The binder covers a surface of a Streptomycetaceae TniQ family protein where a helix, several strands and their neighbouring loops present aromatic and other nonpolar side chains, interspersed with charged, mostly acidic, groups. All structures described here are models, and the effect of each mutation on binding is computed rather than measured.

The target sequence is: MGTYRQTVVDMDASPEEAAAGSERGRGWLEAEGFIRPVPWRGDLVYLAGPQWREAVDLVSWDWRARLKGLEEEPCDELRVVVGRTVFCAGQGDAPAALCPHCRSAAPDWPGEALDAWYATGAADLDCPACAHRAPLPEWNWTDDYFALAHLGFEFDDWPPLHPRFTEAFGRALGHRIRVVAGKI

The starting minibinder, 70 residues long, is: MSKKQLKKFLLMQRFMHKVAIQRLQAAIERYAKAKGEDEAEAMYKEAIYQHKQLIEALDYAIKELKKLKQ

Folding the sequences together gives this model.
């Protein structure tokens, strides 16, 4: 019906570091055998590698995993997004922005701050509950629905990523990561 | 779904279409500089057009939503 996207987002890569981070992340994924380069139309795409099963949780009883055949190799290419963006979990209710200081949910959609951050890379949001002012990327979101960042690794139609894998990937990147997952 | 929740949903959808447009524009720029293919560029431009149409529909829906009671 649609694409199930899981994005490992590097929460700490700066705009200037993102390109180097993409190469480090892709390099680690390839070296560990999770992805492999494949020629496509004069360029490279990165498909699931021989160790792809070690990156996913095949034991979990997710009806999608059971219905799609847990033994089949994912066939969608890995996409690496470099540059300022908002990673989104896809279909669902609109999330609330959660204050990084007091954890209170902002009652209104922070559209102006989102637009400003996306356009310029700089936006602060004041918490209406505790008055703490913080850069918008430092805010959390209900169910990790959004991540505002400069680098992300998108796994389309892979089985659920294993926490063991995402934690190892974060260590390889040297940064905090967040997994933003959902049906798009 | 309450009117407030629906408004937030529509605003979120509108924002995500804007993000999609910018990702597609970046893809066009990269392909043009990397000896882009005319067919791929045309596909990206058509997708951008479709997202812009959806934004217009969402703007209309948000405007009409403001007119509704509760």
């Amino acid at each position: 019906m649609g694409t199930y996207r899981q994005t490992v987002v590097d929460m700490d890569a700066s705009p200037e570091e993102a390109a180097a981070g993409s190469e480090r992340g892709r390099g680690w994924l390839e070296a560990e055998g999770f992805i492999r380069p494949v020629p496509w139309r004069g360029d490279l795409v990165y498909l699931a590698g021989p160790q792809w099963r070690e990156a996913v949780d095949l034991v979990s009883w997710d009806w999608r995993a059971r219905l799609k055949g847990l033994e089949e190799e994912p066939c969608d290419e890995l996409r690496v997004v470099v540059g300022r963006t908002v990673f989104c979990a896809g279909q669902g209710d609109a999330p609330a922005a959660l204050c990084p200081h007091c954890r209170s949910a902002a009652p209104d959609w922070p559209g102006e701050a989102l637009d400003a951050w996306y356009a310029t890379g700089a936006a602060d949001l004041d918490c209406p509950a505790c008055a703490h002012r913080a850069p918008l990327p430092e805010w959390n979101w209900t169910d990790d629905y959004f991540a505002l960042a400069h680098l992300g690794f998108e796994f389309d139609d892979w089985p659920p990523l294993h926490p063991r894998f995402t934690e190892a990937f974060g260590r390889a990147l040297g940064h905090r990561i967040r997994v933003v997952a959902g049906k798009i | 779904m309450s009117k407030k929740q629906l408004k937030k949903f529509l605003l979120m959808q509108r924002f995500m279409h804007k993000v999609a447009i910018q990702r597609l524009q970046a893809a066009i720029e990269r392909y043009a500089k990397a000896k882009g293919e005319d067919e791929a560029e045309a596909m990206y431009k058509e997708a951008i057009y479709q997202h812009k149409q959806l934004i217009e529909a969402l703007d209309y829906a948000i405007k009409e939503l403001k007119k509704l009671k509760q």

The binder's first helix forms the interface. Its Leu11 and Met12 meet target Trp109, Phe15 lies against target Val86, Leu114 and Tyr118, and Met16 rests on target Cys88 and Phe146. Binder Val19 and Gln22 also adjoin Tyr118, while Lys18 and Arg23 form salt bridges to target Asp115 and Glu154, respectively. Each mutant is compared with its parent, the best design up to that point.

The Lys18Asn mutant scores level with the parent. The short, neutral asparagine gives up the salt bridge to target Asp115 and finds no lasting partner, which suggests that this ion pair contributes little overall. Lys18 is retained.

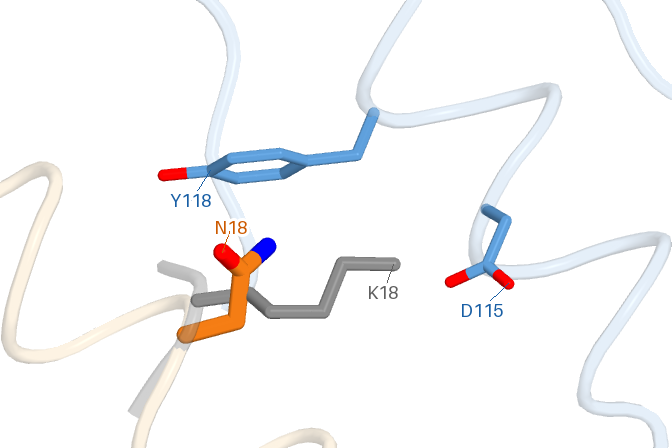
Lys18Asn, with the old side chain in gray, the new one in orange, and target Asp115 and Tyr118 in blue. Throughout, dashed lines are the polar contacts of just the one model drawn; some don't hold up in repeat predictions, and the text doesn't count them.

Met12Gln scores below the parent and is set aside. Methionine contacts target Ala94, Trp109, Tyr145 and Phe146, whereas glutamine keeps only Ala94 and Trp109. The side chains are similar in length, so the likely cost is a polar amide in largely nonpolar surroundings.

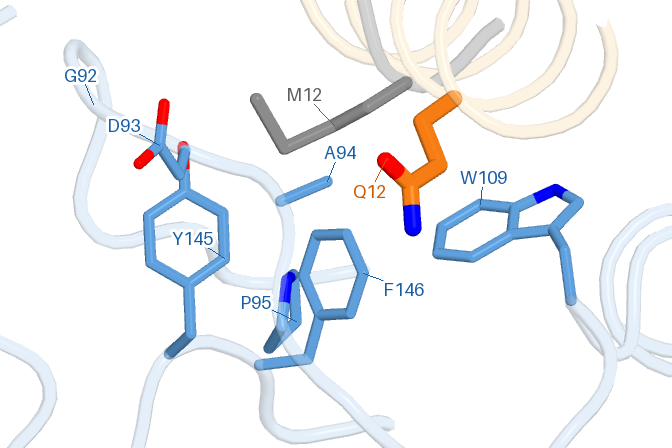
Met12Gln among target residues including Ala94, Trp109, Tyr145 and Phe146.

With Met12Tyr, the design scores about the same as the parent, and methionine stays. The ring lies against target Asp93, Ala94, Pro95, Trp109 and Tyr145, though not Phe146, and tyrosine hydrogen bonds to Tyr145 and the Gly92 backbone. The cost of stripping water from its hydroxyl may cancel these gains.

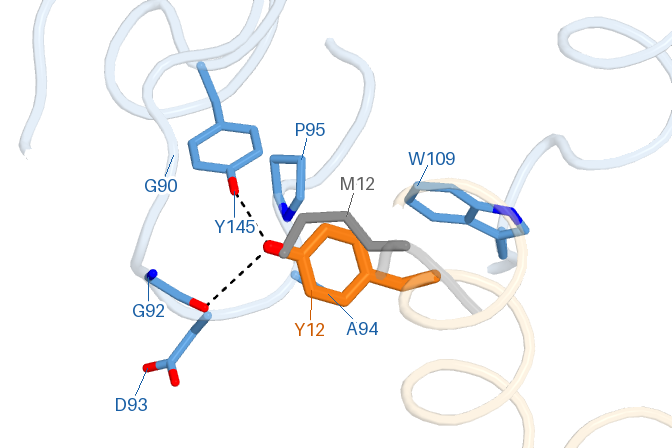
Met12Tyr with target Gly92 to Pro95, Trp109 and Tyr145.

Val19Trp yields a mutant that scores below the parent and is not kept. Valine touches target Tyr118, but tryptophan instead lies against Val86 and hydrogen bonds to its backbone. The binder also shifts on the target, suggesting that the indole is too bulky for the original arrangement.

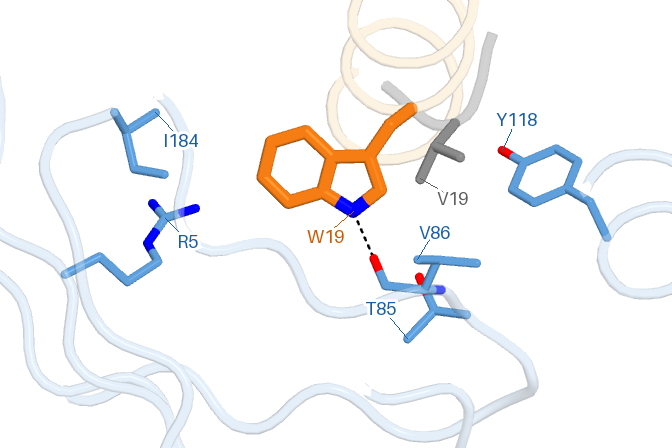
Val19Trp near target Arg5, Thr85, Val86, Tyr118 and Ile184.

Lys8Leu scores on a par with the parent. Early in the first helix, lysine only grazes target Ala94, Pro107 and Trp109, while leucine settles against Asp108 and Trp109. The closer contact with this loop brings no predicted advantage, so Lys8 remains.

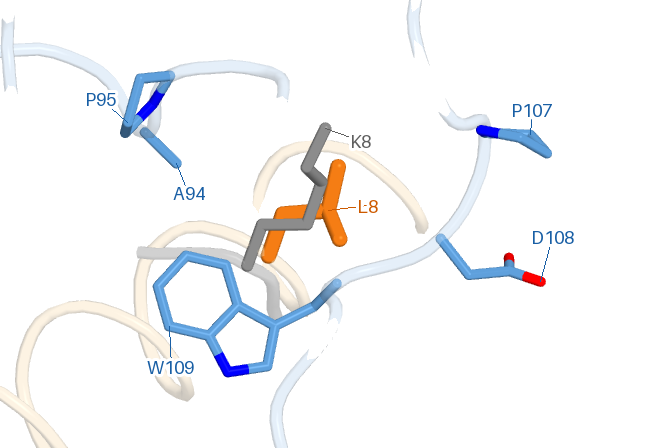
Lys8Leu beside target Ala94, Pro95, Pro107, Asp108 and Trp109.

The Phe15Lys mutant scores far below the parent and is discarded. Phenylalanine occupies a hydrophobic patch between target strand residue Val86 and helix residues Leu114 and Tyr118. The mutant cannot be placed reliably on the target, so its contacts are unknown, but exchanging the ring for a charged chain probably removes a central anchor.

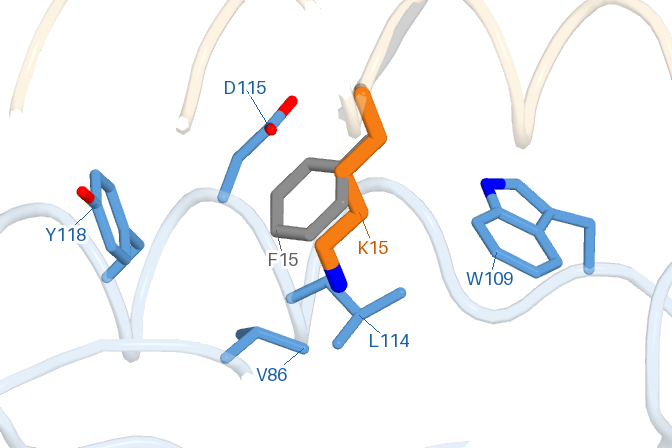
Lys15 of the Phe15Lys mutant, superimposed on the parent's pose, with target Val86, Trp109, Leu114, Asp115 and Tyr118.

Lys35Met scores above the parent and is carried forward. Near the end of the first helix, lysine has no stable partner, whereas methionine reaches target Trp40 and Arg41. Binder Tyr31 and Ala34 now meet Trp40 too, and Tyr31 hydrogen bonds to target Glu77. Removing a positive charge near Arg41 while adding nonpolar surface may let this end of the helix engage.

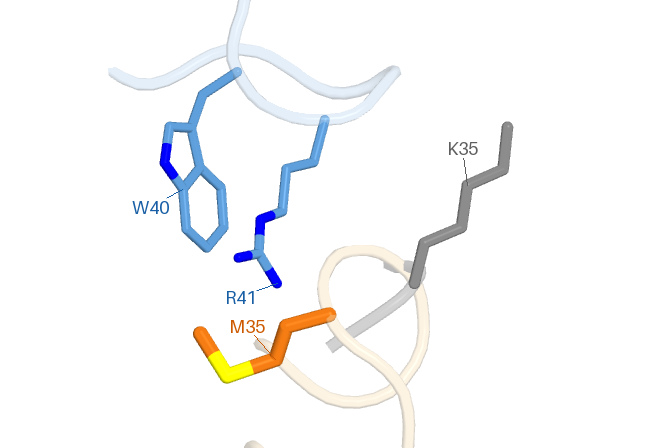
Lys35Met at target Trp40 and Arg41, with the old binder superimposed on the new pose.

On this background, Met12Phe scores above the parent and is adopted. Phenylalanine keeps methionine's contacts with target Ala94, Pro95, Trp109 and Tyr145 and adds Asp93. Elsewhere, binder Phe15 gains target Phe146, Val19 gains target Cys88, and Arg30 pairs with target Glu77. A flat, rigid ring plausibly fills the space among these loops without the burden of tyrosine's hydroxyl, although tyrosine is assessed in a different parent.

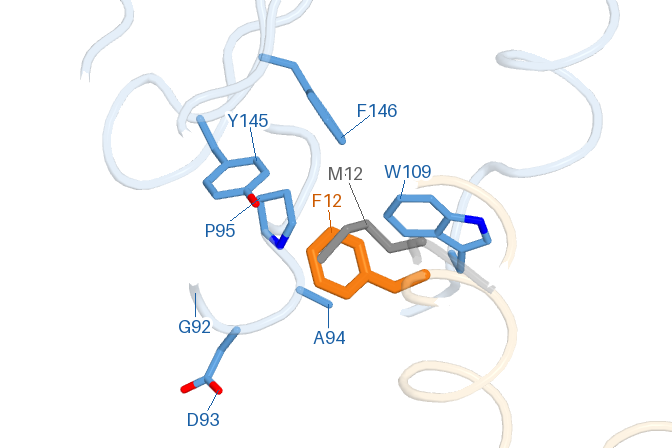
Met12Phe with target Gly92 to Pro95, Trp109, Tyr145 and Phe146.

Glu39Val, in the second helix, leaves the score essentially unchanged, and glutamate stays. Its salt bridge to target Arg41 disappears, and valine makes no persistent contact. Either the bridge is worth little, or gains elsewhere, such as binder Arg14 pairing with target Asp115, offset its loss.

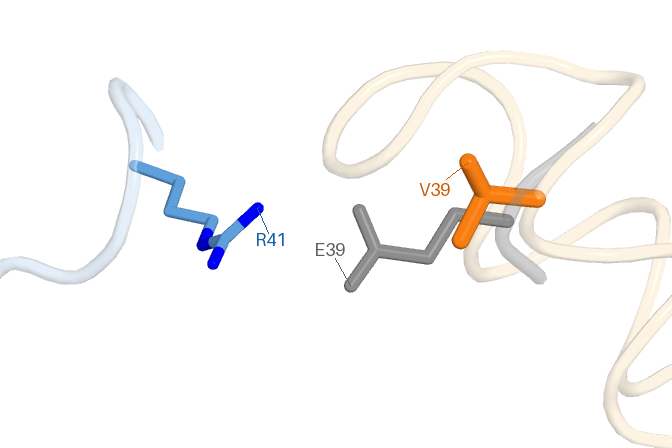
Glu39Val beside target Arg41.

With Phe12Asn, the design scores far below the parent, so phenylalanine is retained. Asparagine still touches target Ala94 and Trp109 and hydrogen bonds to Tyr145, but no longer covers Asp93 or Pro95. Binder Phe15 also loses Trp109, and Met16 loses Tyr145. A hydrogen bond is apparently a poor substitute for the ring's broad surface.

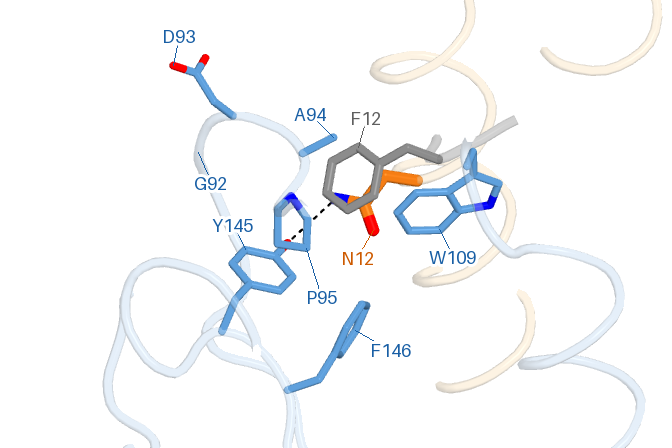
Phe12Asn among target residues including Asp93, Ala94, Pro95, Trp109 and Tyr145.

Val19Ala scores much like the parent and is not taken up. Valine contacts target Cys88 and Tyr118, while alanine merely brushes Tyr118. Valine's contribution therefore seems modest, although small rearrangements elsewhere may compensate for it.

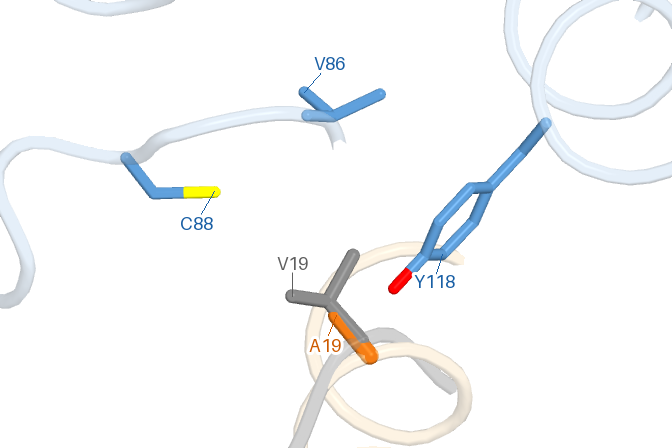
Val19Ala with target Val86, Cys88 and Tyr118.

The Val19Ile mutant scores above the parent and replaces it. Isoleucine keeps target Cys88 and exchanges Tyr118 for Val86. Given the alanine and tryptophan results, its extra carbon seems just enough to reach the nonpolar strand surface without displacing the binder.

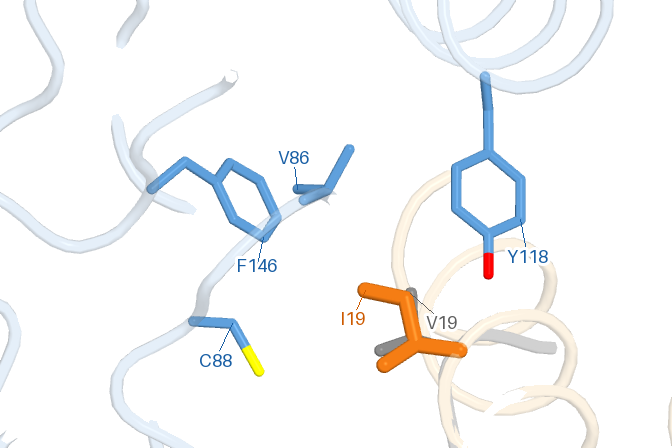
Val19Ile with target Val86, Cys88, Tyr118 and Phe146.

For Ala34Pro, the score is about that of the parent, which stands. Alanine contacts target Trp40 and Arg41, and proline keeps only Arg41. Proline usually disrupts helices, and its position near the end of this one may explain why it is tolerated.

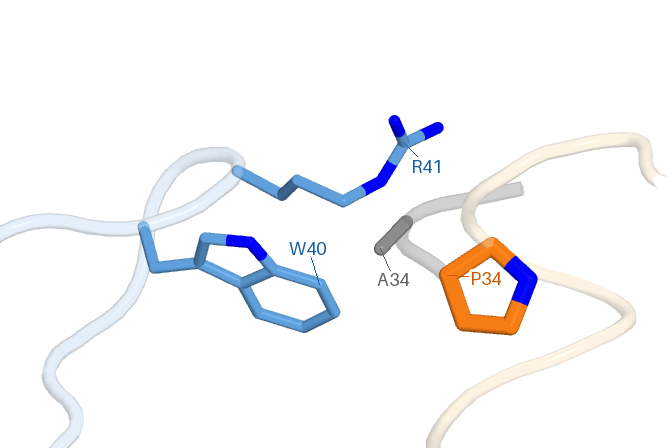
Ala34Pro next to target Trp40 and Arg41.

Leu11Gln scores even with the parent, and leucine is kept. Glutamine preserves leucine's contact with target Trp109 and adds a hydrogen bond to Glu112. Unlike at position 12, the amide finds a polar partner, which may balance the loss of hydrophobic character.

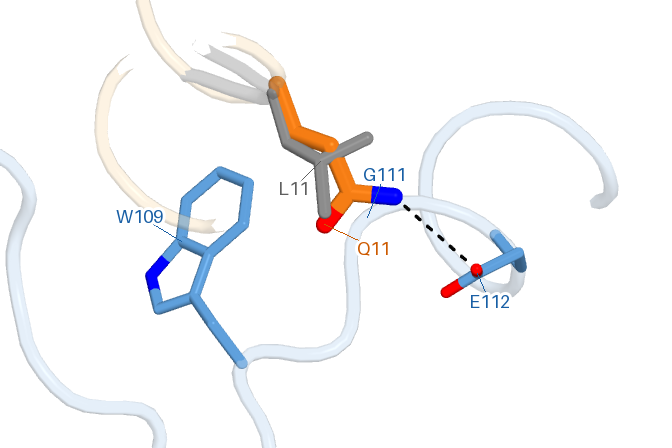
Leu11Gln beside target Trp109, Gly111 and Glu112.

Phe12Ile scores far below the parent and is dropped. Isoleucine holds target Ala94, Pro95 and Trp109 but loses Asp93, Tyr145 and Phe146. Hydrophobicity alone seems insufficient here, presumably because a short, branched side chain cannot span the site as the ring does.

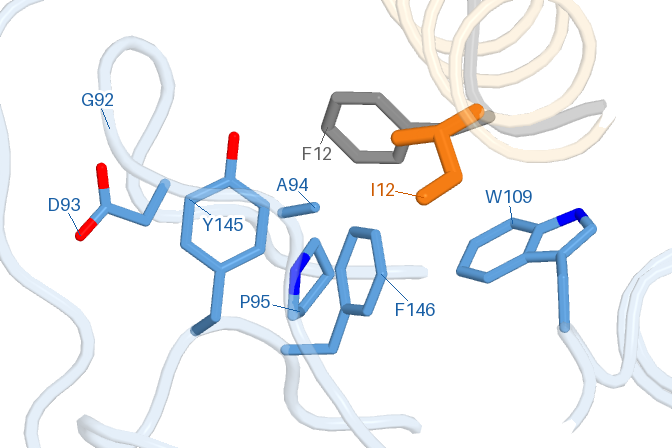
Phe12Ile with target Gly92 to Pro95, Trp109, Tyr145 and Phe146.

The best design in the series is Met12Phe/Val19Ile/Lys35Met, which scores far above the start and has a confidently predicted interface. Its sequence is: MSKKQLKKFLLFQRFMHKIAIQRLQAAIERYAKAMGEDEAEAMYKEAIYQHKQLIEALDYAIKELKKLKQ

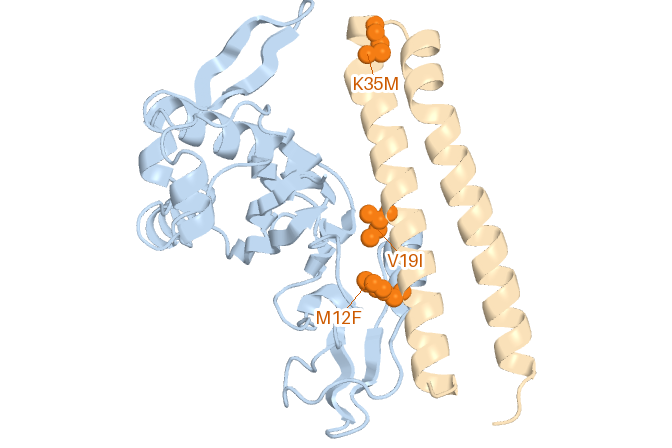
The final complex, with the target in pale blue, the binder in pale orange, and the Met12Phe/Val19Ile/Lys35Met side chains as orange spheres.

Against this target, the predictions favor a long helix with a hydrophobic face built around binder positions 12, 15, 16 and 19. Position 12 does best with phenylalanine, spanning from the target's Asp93 to Pro95 loop across to Trp109, Tyr145 and Phe146. Phe15 suits the patch at target Val86, Leu114 and Tyr118, though lysine is the only alternative examined. Position 19 favors a medium-sized aliphatic residue, isoleucine, against target Val86 and Cys88, and Met16, which is never varied, completes this face. Further along, methionine is preferred to lysine at position 35. Met35 is not itself among the final contacts, however, and binder Tyr31 and Ala34 cover the region of target Trp40 and Arg41.

Around this core, binder Lys4, Arg14, Lys18, Arg23 and Arg30 pair with acidic target residues, but the individual salt bridges probed at positions 18 and 39 appear dispensable, and positions 8, 11 and 34 tolerate the substitutions tried. For predicted binding, the things to avoid are an amide or a short, branched side chain at position 12, a positive charge in place of the ring at 15, and the bulk of tryptophan at 19.